Sequence changes in a nanobody directed at a DUF3874 domain-containing protein

The target was a DUF3874 domain-containing protein from Parabacteroides merdae, and the binder was a nanobody; residues are numbered sequentially along each chain.

Target sequence: MVANNRQFQQIPPEEQLFLQYFRLPKKNEVGEFLLSIEILGRIKQKQRDFSYTKTVISNFGRLLKRNGIPSKRSNRGTIYQVVELSKS
Starting nanobody sequence: EVQLVESGGGLVQAGGSLRLFCAASGFTVSDYRMAWLRQAPGKRREWVALIDPEGSTYYADSVKDRFTISRDNAKNTVSLQMNSLKPEDTAIYFCARLSFDEDPLWGQGTQVTVSS

Predicted structure:
């Protein structure tokens, strides 16, 4: 196995696009609680040629958790607390 | 105050090379994911290259092996070396500071035009 205990971070297209349009809530900021697919759906609305598969949705959720995005379980699945950035 | 200023754009013939520079002030570039993106006329802004705080570099498939992102911590700058330029590389190139817990910071962009 080439990979070791140190994680080698990849920057997939969905992470790059997330960082363009979303961030973590600041202290005392409410934000929104969204499923991974809901976040990706909003990204697609901004980047119409962006597409994603079930594998990307699953990996995206893990990517969000790994980068400290707050999350919790709900009856809809895992939801992530994010802030959508204003249009630029 | 935090700021990014791009420079080094211009007109170049296909097959040529160009080096872009991004000067940062108000923060240390090595603390952040720093990226180059580009926007061609009538198209959306697309990712080009990224360097993370650990110094690992990442590239879009369309520029892999032709472009090199680098960082000069002493000058607090990020650079993009662009080789083997093609007309489809014509775009406004933006430097960005990306973060999960802060708003992204953008420069104003520098025009690169590749003539056939």
């Amino acid at each position: 196995m080439v990979a070791n205990n140190r994680q080698f971070q990849q920057i997939p297209p969905e992470e790059q696009l997330f960082l363009q349009y979303f961030r973590l809530p600041k202290k005392n900021e409410v934000g929104e609680f969204l499923l991974s697919i809901e976040i990706l759906g909003r990204i697609k609305q901004k980047q119409r040629d962006f597409s994603y598969t079930k594998t990307v949705i699953s990996n995206f959720g893990r990517l969000l958790k790994r980068n400290g995005i707050p999350s919790k379980r709900s009856n809809r699945g895992t939801i992530y607390q994010v802030v959508e950035l204003s249009k630029s | 105050e935090v700021q990014l200023v791009e420079s080094g754009g211009g007109l170049v013939q296909a097959g040529g090379s160009l080096r872009l520079f991004c000067a940062a002030s108000g923060f240390t570039v090595s603390d952040y994911r720093m990226a180059w993106l580009r926007q061609a006329p009538g198209k959306r802004r697309e990712w080009v290259a990224l360097i993370d705080p650990e110094g690992s570099t990442y590239y879009a498939d369309s520029v892999k092996d032709r472009f090199t992102i680098s960082r000069d911590n002493a000058k607090n700058t990020v650079s993009l070396q662009m080789n083997s330029l093609k007309p489809e590389d014509t775009a406004i190139y933006f430097c960005a500071r990306l973060s999960f817990d802060e708003d992204p910071l953008w420069g104003q962009g520098t025009q690169v035009t590749v003539s056939s």

The structures were computed models, and every effect on binding reported here likewise comes from a computed interface score and not from an experiment.

The first round combined F100L, E102S and D103P, all in CDR3. Once these mutations were in the sequence, affinity was predicted to be lower, and the starting design remained the running best. There, Phe100 of the binder sat among target residues Glu15, Phe18, Leu19, Leu24, Leu63 and Asn67, and its backbone hydrogen-bonded with that of Leu24. Binder Asp103 formed a salt bridge with target Arg23, which Glu102 only grazed. The variant could not be placed reliably, so its new contacts are unknown. Proline carries no charge to pair with Arg23, which may have contributed, but the three effects cannot be separated.

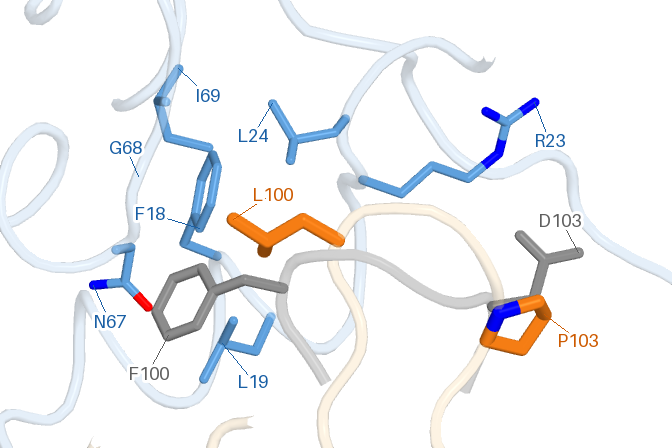
F100L and D103P in close-up, with the old side chains in gray, the new ones in orange and target residues, including Phe18, Leu19, Arg23 and Asn67, in blue. These views use one predicted model apiece and draw its polar contacts as dashes; the description keeps to bonds found in a majority of the models.

The second round introduced A35G in CDR1, Y58T in CDR2 and F100I in CDR3. As for this triple variant, the binder was expected to end up binding worse, and the running best stood. Ala35 had made no lasting contact with the target. Tyr58 had covered target residues Gln9, Gln10 and Ile11, while Phe100 filled the pocket described above. No trustworthy arrangement was obtained for the variant. Both threonine and isoleucine lack an aromatic ring, so a loss of buried surface is a plausible reason, though not one that can be assigned to either position.

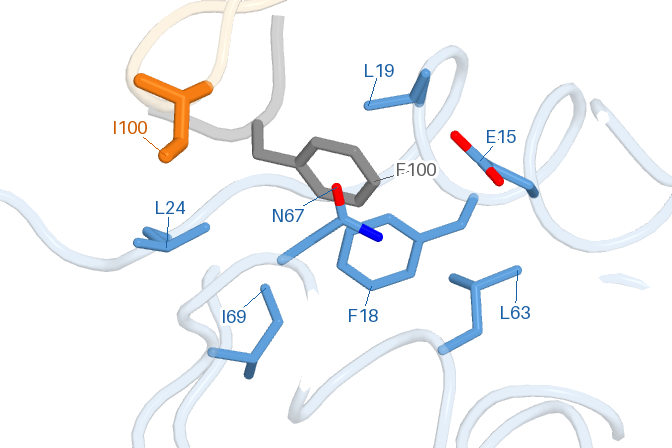
F100I, laid onto the earlier design's pose, with target residues Glu15, Phe18, Leu19, Leu24, Leu63, Asn67 and Ile69.

The third round brought together R33S in CDR1, Y58D in CDR2 and E102D in CDR3. For the R33S, Y58D, E102D variant, the modelled binding affinity declined, and nothing was carried forward. Arg33 of the binder had formed a salt bridge with target Glu15, and Tyr58 had lain across Gln9, Gln10 and Ile11. The variant's own contacts could not be modelled with confidence. Serine is uncharged and cannot replace the salt bridge, which may be part of the explanation.

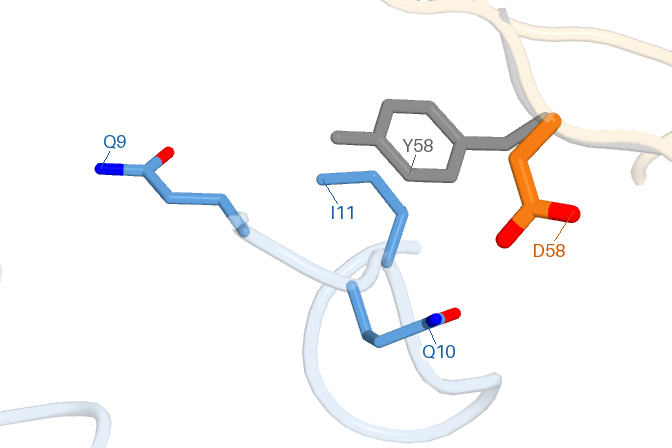
Y58D, laid onto the earlier design's pose, beside target residues Gln9, Gln10 and Ile11.

The fourth round tested Y58D alone. Once Y58D was in the sequence, affinity was again predicted to be lower, and Tyr58 was retained. The single mutation was therefore enough to weaken predicted binding in this background, although the shares of R33S and E102D in the previous round remained unknown. The model gave no dependable position for Asp58. Aspartate is smaller than tyrosine and has no ring, so it probably covered less of Gln9, Gln10 and Ile11.

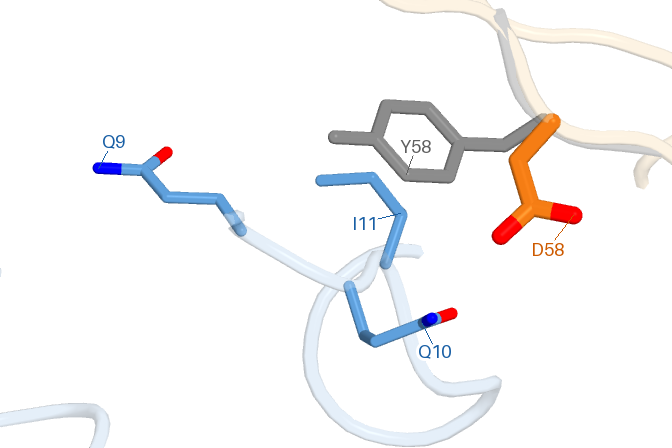
Y58D as a single mutation, laid onto the earlier design's pose, with target residues Gln9, Gln10 and Ile11.

The fifth round made D101S in CDR3. As for D101S, the binder was predicted to end up binding better, and the variant became the running best. Both the old aspartate and the new serine rested against target Leu24, so the contact itself did not change. The gain may reflect the removal of a negative charge from beside a hydrophobic leucine.

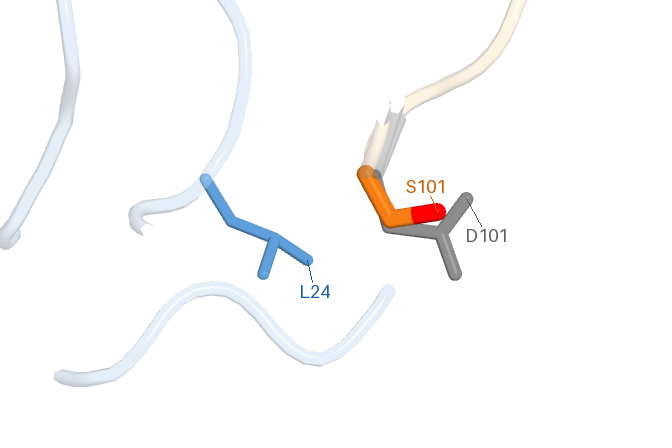
D101S in close-up, next to target Leu24.

The sixth round joined L98V, F100L and S101G, three neighbouring mutations in CDR3. For this variant, the predicted binding affinity declined by a large margin, and the running best kept Leu98, Phe100 and Ser101. In that design Leu98 touched target Leu19, Ser101 touched Leu24, and Phe100 occupied its pocket between Glu15, Phe18, Leu19, Leu63 and Asn67. The variant's pose was too uncertain to show what replaced these contacts. All three mutations trimmed side chains, so poorer filling of the surface is likely, but the loss cannot be divided among them.

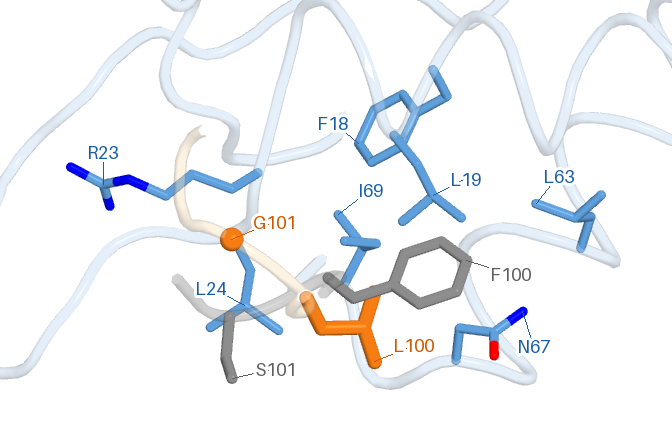
F100L and S101G, laid onto the earlier design's pose, with target residues including Phe18, Leu19, Leu24, Leu63 and Asn67.

The seventh round replaced the same aromatic residue through F100P. Once F100P was in the sequence, affinity was predicted to be far lower, and Phe100 stayed. The phenylalanine had combined its pocket contacts with a backbone hydrogen bond to Leu24; no reliable pose showed whether either survived. Proline is smaller and not aromatic, and so presumably left much of the pocket unfilled.

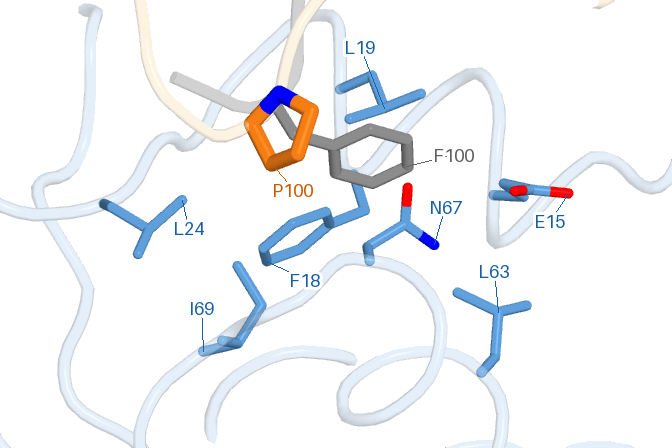
F100P in close-up, with target residues Glu15, Phe18, Leu19, Leu24, Leu63, Asn67 and Ile69.

The eighth round made S99E, also in CDR3. As for S99E, the binder was expected to end up binding far worse, and Ser99 was kept. This serine had made only glancing contact with target Leu19 and Arg23. A glutamate might have been thought to suit Arg23, yet the modelled result was the reverse, and without a confident pose the contacts do not explain it. One possibility is that the larger, charged side chain was poorly accommodated beside Leu19.

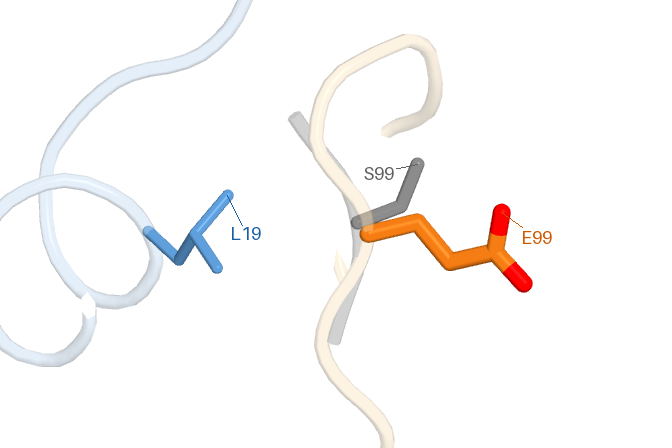
S99E in close-up, beside target Leu19.

The ninth round changed three consecutive CDR2 residues through S56H, T57L and Y58D. For the S56H, T57L, Y58D variant, the predicted binding affinity improved greatly, and all three mutations were carried forward. Asp58 still lay against target Gln9, Gln10 and Ile11, and its side chain now hydrogen-bonded to the backbone of Gln10 and Ile11. His56 and Leu57 made no steady contact, and the salt bridge between binder Arg33 and target Glu15 was lost. The new polar contacts probably helped. Since Y58D alone had been unfavourable in the starting design, its benefit here may have depended on its new neighbours or on Ser101, which the rounds did not separate.

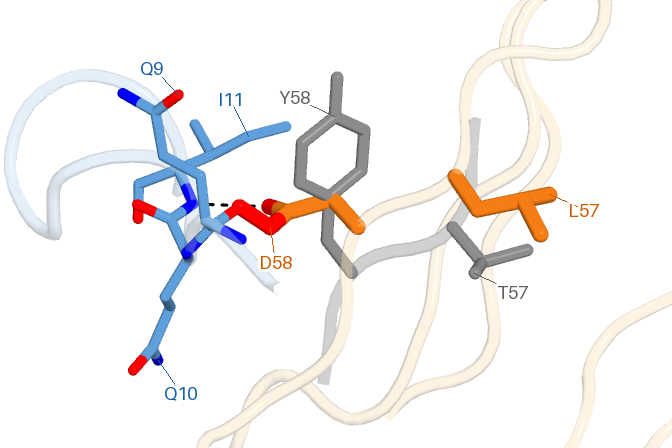
T57L and Y58D in close-up, with target residues Gln9, Gln10 and Ile11.

The tenth round tested F100L alone. Once F100L was in the sequence, affinity was predicted to be much lower, and the running best was unchanged. Phe100 still held its place among Glu15, Phe18, Leu19, Leu63 and Asn67, whereas Leu100 could not be positioned with confidence. Leucine is hydrophobic too, so the loss suggests that the flat aromatic ring itself mattered to this pocket.

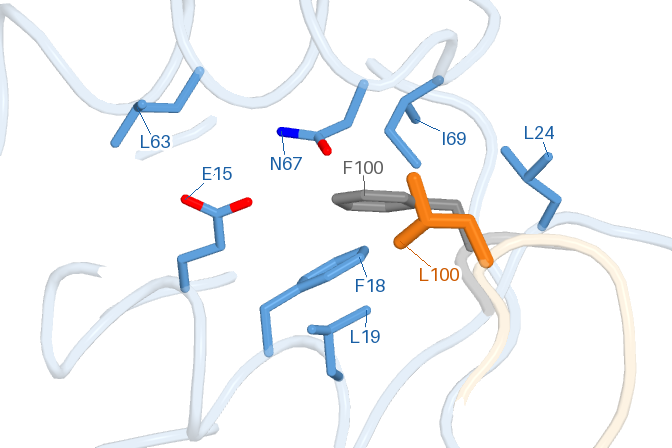
F100L in close-up, with target residues Glu15, Phe18, Leu19, Leu24, Leu63, Asn67 and Ile69.

The eleventh round combined D58L in CDR2 with F100I and D103G in CDR3. As for this variant, the binder was predicted to end up binding far worse, and none of the mutations was kept. They replaced the side chain that hydrogen-bonded to the backbone of Gln10 and Ile11, the aromatic ring in the pocket, and the acid paired with target Arg23. Neither leucine nor glycine has a side chain able to make those polar contacts, which may have contributed, but the model was not confident and the effects remain entangled.

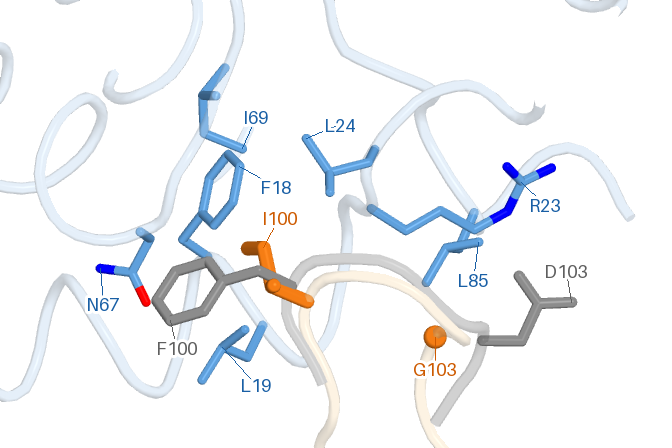
F100I and D103G in close-up, with target residues including Phe18, Leu19, Arg23, Leu24 and Asn67.

The twelfth round made Y59W in CDR2. For the Y59W variant, the modelled binding affinity declined sharply, and Tyr59 was retained. Both aromatic side chains rested against target Phe8, so the listed contacts do not explain the result. The greater bulk of tryptophan may have been hard to accommodate.

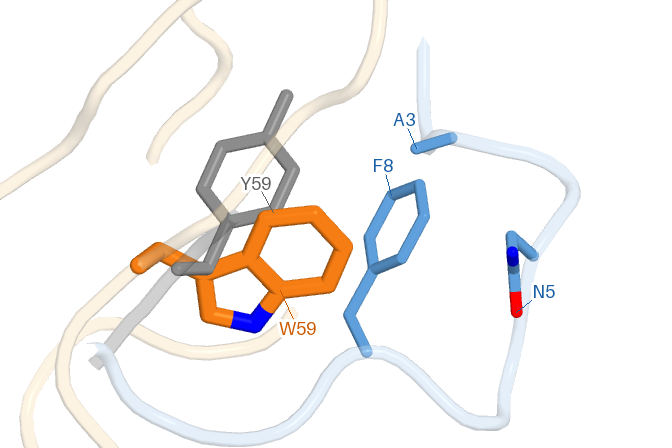
Y59W in close-up, with target residues Ala3, Asn5 and Phe8.

The thirteenth round made L50V, also in CDR2. Once L50V was in the sequence, affinity was predicted to be lower, and Leu50 stayed. Valine kept the contact with target Ile11, and the salt bridge between binder Arg33 and target Glu15 reappeared, but binder Leu98 lost its contact with target Leu19. The shorter side chain probably gave a slightly poorer hydrophobic fit, which the regained salt bridge did not offset.

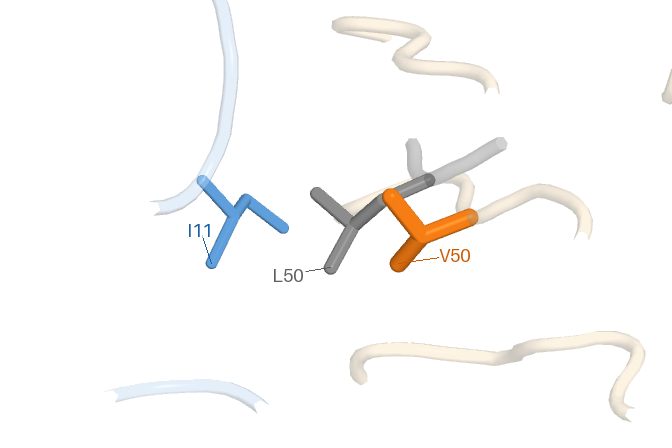
L50V in close-up, beside target Ile11.

The fourteenth round returned to position 59 with Y59E. As for Y59E, the binder was expected to end up binding far better, and the variant became the running best. Glu59 kept the contact with target Phe8 and added a salt bridge with target Arg6, while binder Arg33 came to rest against Leu19. The pairing of opposite charges is the likeliest source of the gain.

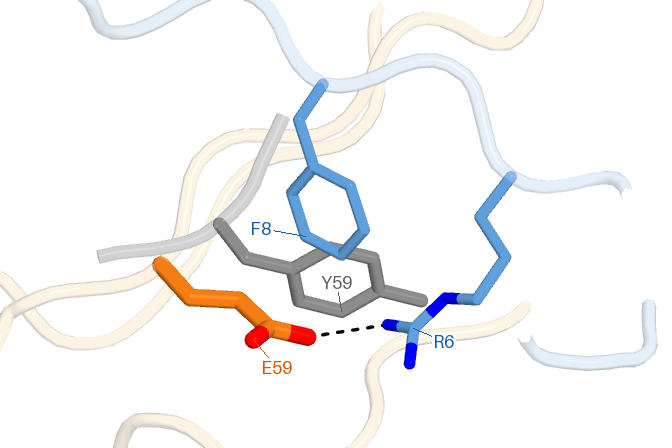
Y59E in close-up, with target residues Arg6 and Phe8.

The fifteenth round tried F100L in this new background. For the F100L variant, the predicted binding affinity again declined greatly, and Phe100 was kept. The phenylalanine now also touched target Ile69, and the leucine again had no reliable pose. As before, the smaller, non-aromatic side chain probably filled the pocket less well.

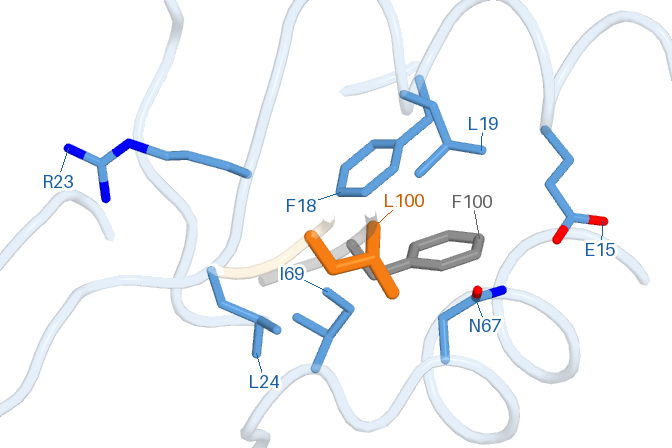
F100L in close-up, with target residues including Glu15, Phe18, Leu19, Leu24, Asn67 and Ile69.

The sixteenth round combined D58Y, F100L and S101G. Once these mutations were in the sequence, affinity was predicted to be far lower, and the running best stood. Asp58 had hydrogen-bonded through its side chain to the backbone of Ile11, and Ser101 had rested against Leu24. The variant's contacts could not be resolved. F100L alone had already been strongly unfavourable, so this round says little about D58Y or S101G.

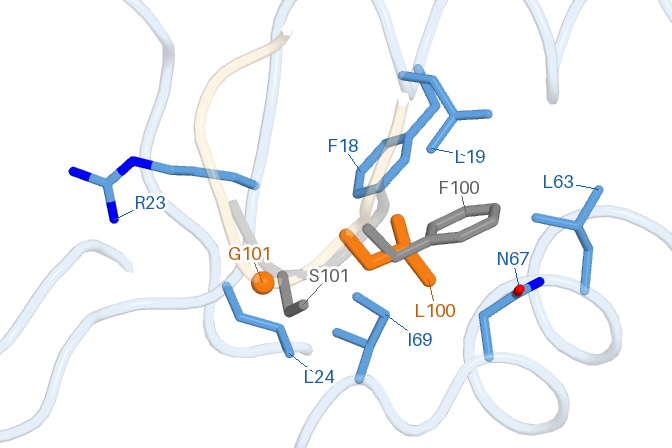
F100L and S101G in close-up, with target residues including Phe18, Leu19, Leu24, Leu63 and Asn67.

The seventeenth round made E59Q. As for E59Q, the binder was predicted to end up binding far worse, and Glu59 was retained. Gln59 lost both the salt bridge with target Arg6 and the contact with Phe8. Elsewhere, binder Arg33 lost its contact with Leu19 and its hydrogen bond to Asn67, and Phe100 no longer touched Ile69. Glutamine is close to glutamate in size but uncharged, which points to the negative charge as the important feature.

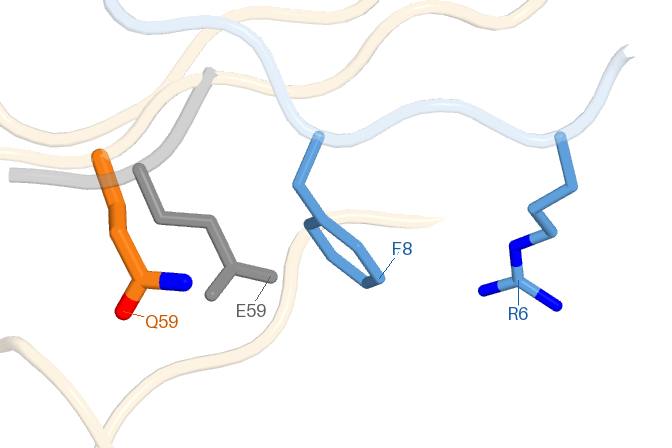
E59Q in close-up, with target residues Arg6 and Phe8.

The overall best was therefore the design from the fourteenth round, which carried S56H, T57L, Y58D, Y59E and D101S and was predicted to bind far better than the starting nanobody.

Final nanobody sequence: EVQLVESGGGLVQAGGSLRLFCAASGFTVSDYRMAWLRQAPGKRREWVALIDPEGHLDEADSVKDRFTISRDNAKNTVSLQMNSLKPEDTAIYFCARLSFSEDPLWGQGTQVTVSS

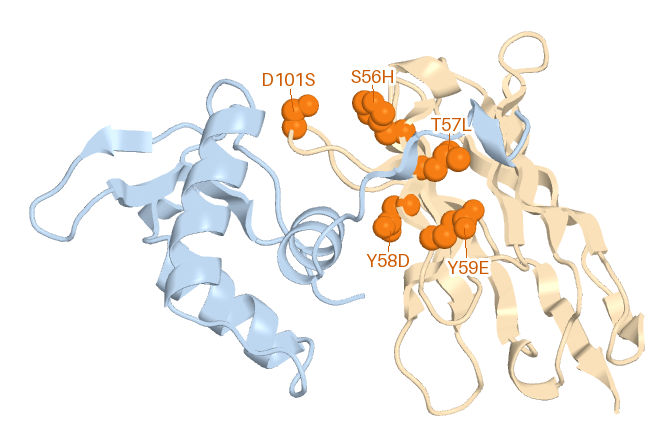
The whole final complex, with the target in pale blue, the binder in pale orange and the side chains that differ from the start shown as orange spheres.

Taken together, the predictions favoured a binder that places an aromatic ring in the target pocket lined by Glu15, Phe18, Leu19, Leu63 and Asn67. Phe100 met this need; leucine and proline each failed there as single mutations, and isoleucine was tried only in company. Opposite target Arg6 they favoured a negative charge at position 59, where glutamate surpassed tyrosine and glutamine fell far short of it. Beside Ile11 they favoured leucine over valine at position 50. Along Gln9 to Ile11, aspartate at position 58 was favoured together with His56 and Leu57, but not alone in the starting design. Near Leu24, a small neutral serine at position 101 was preferred to aspartate, and near Leu19 and Arg23 the small Ser99 was preferred to glutamate. An acid at position 103 appeared suited to target Arg23, although it was replaced only alongside other mutations. The predictions thus advise against shrinking the central aromatic residue, removing the charge at position 59, or adding an acid at position 99 merely because an arginine is near.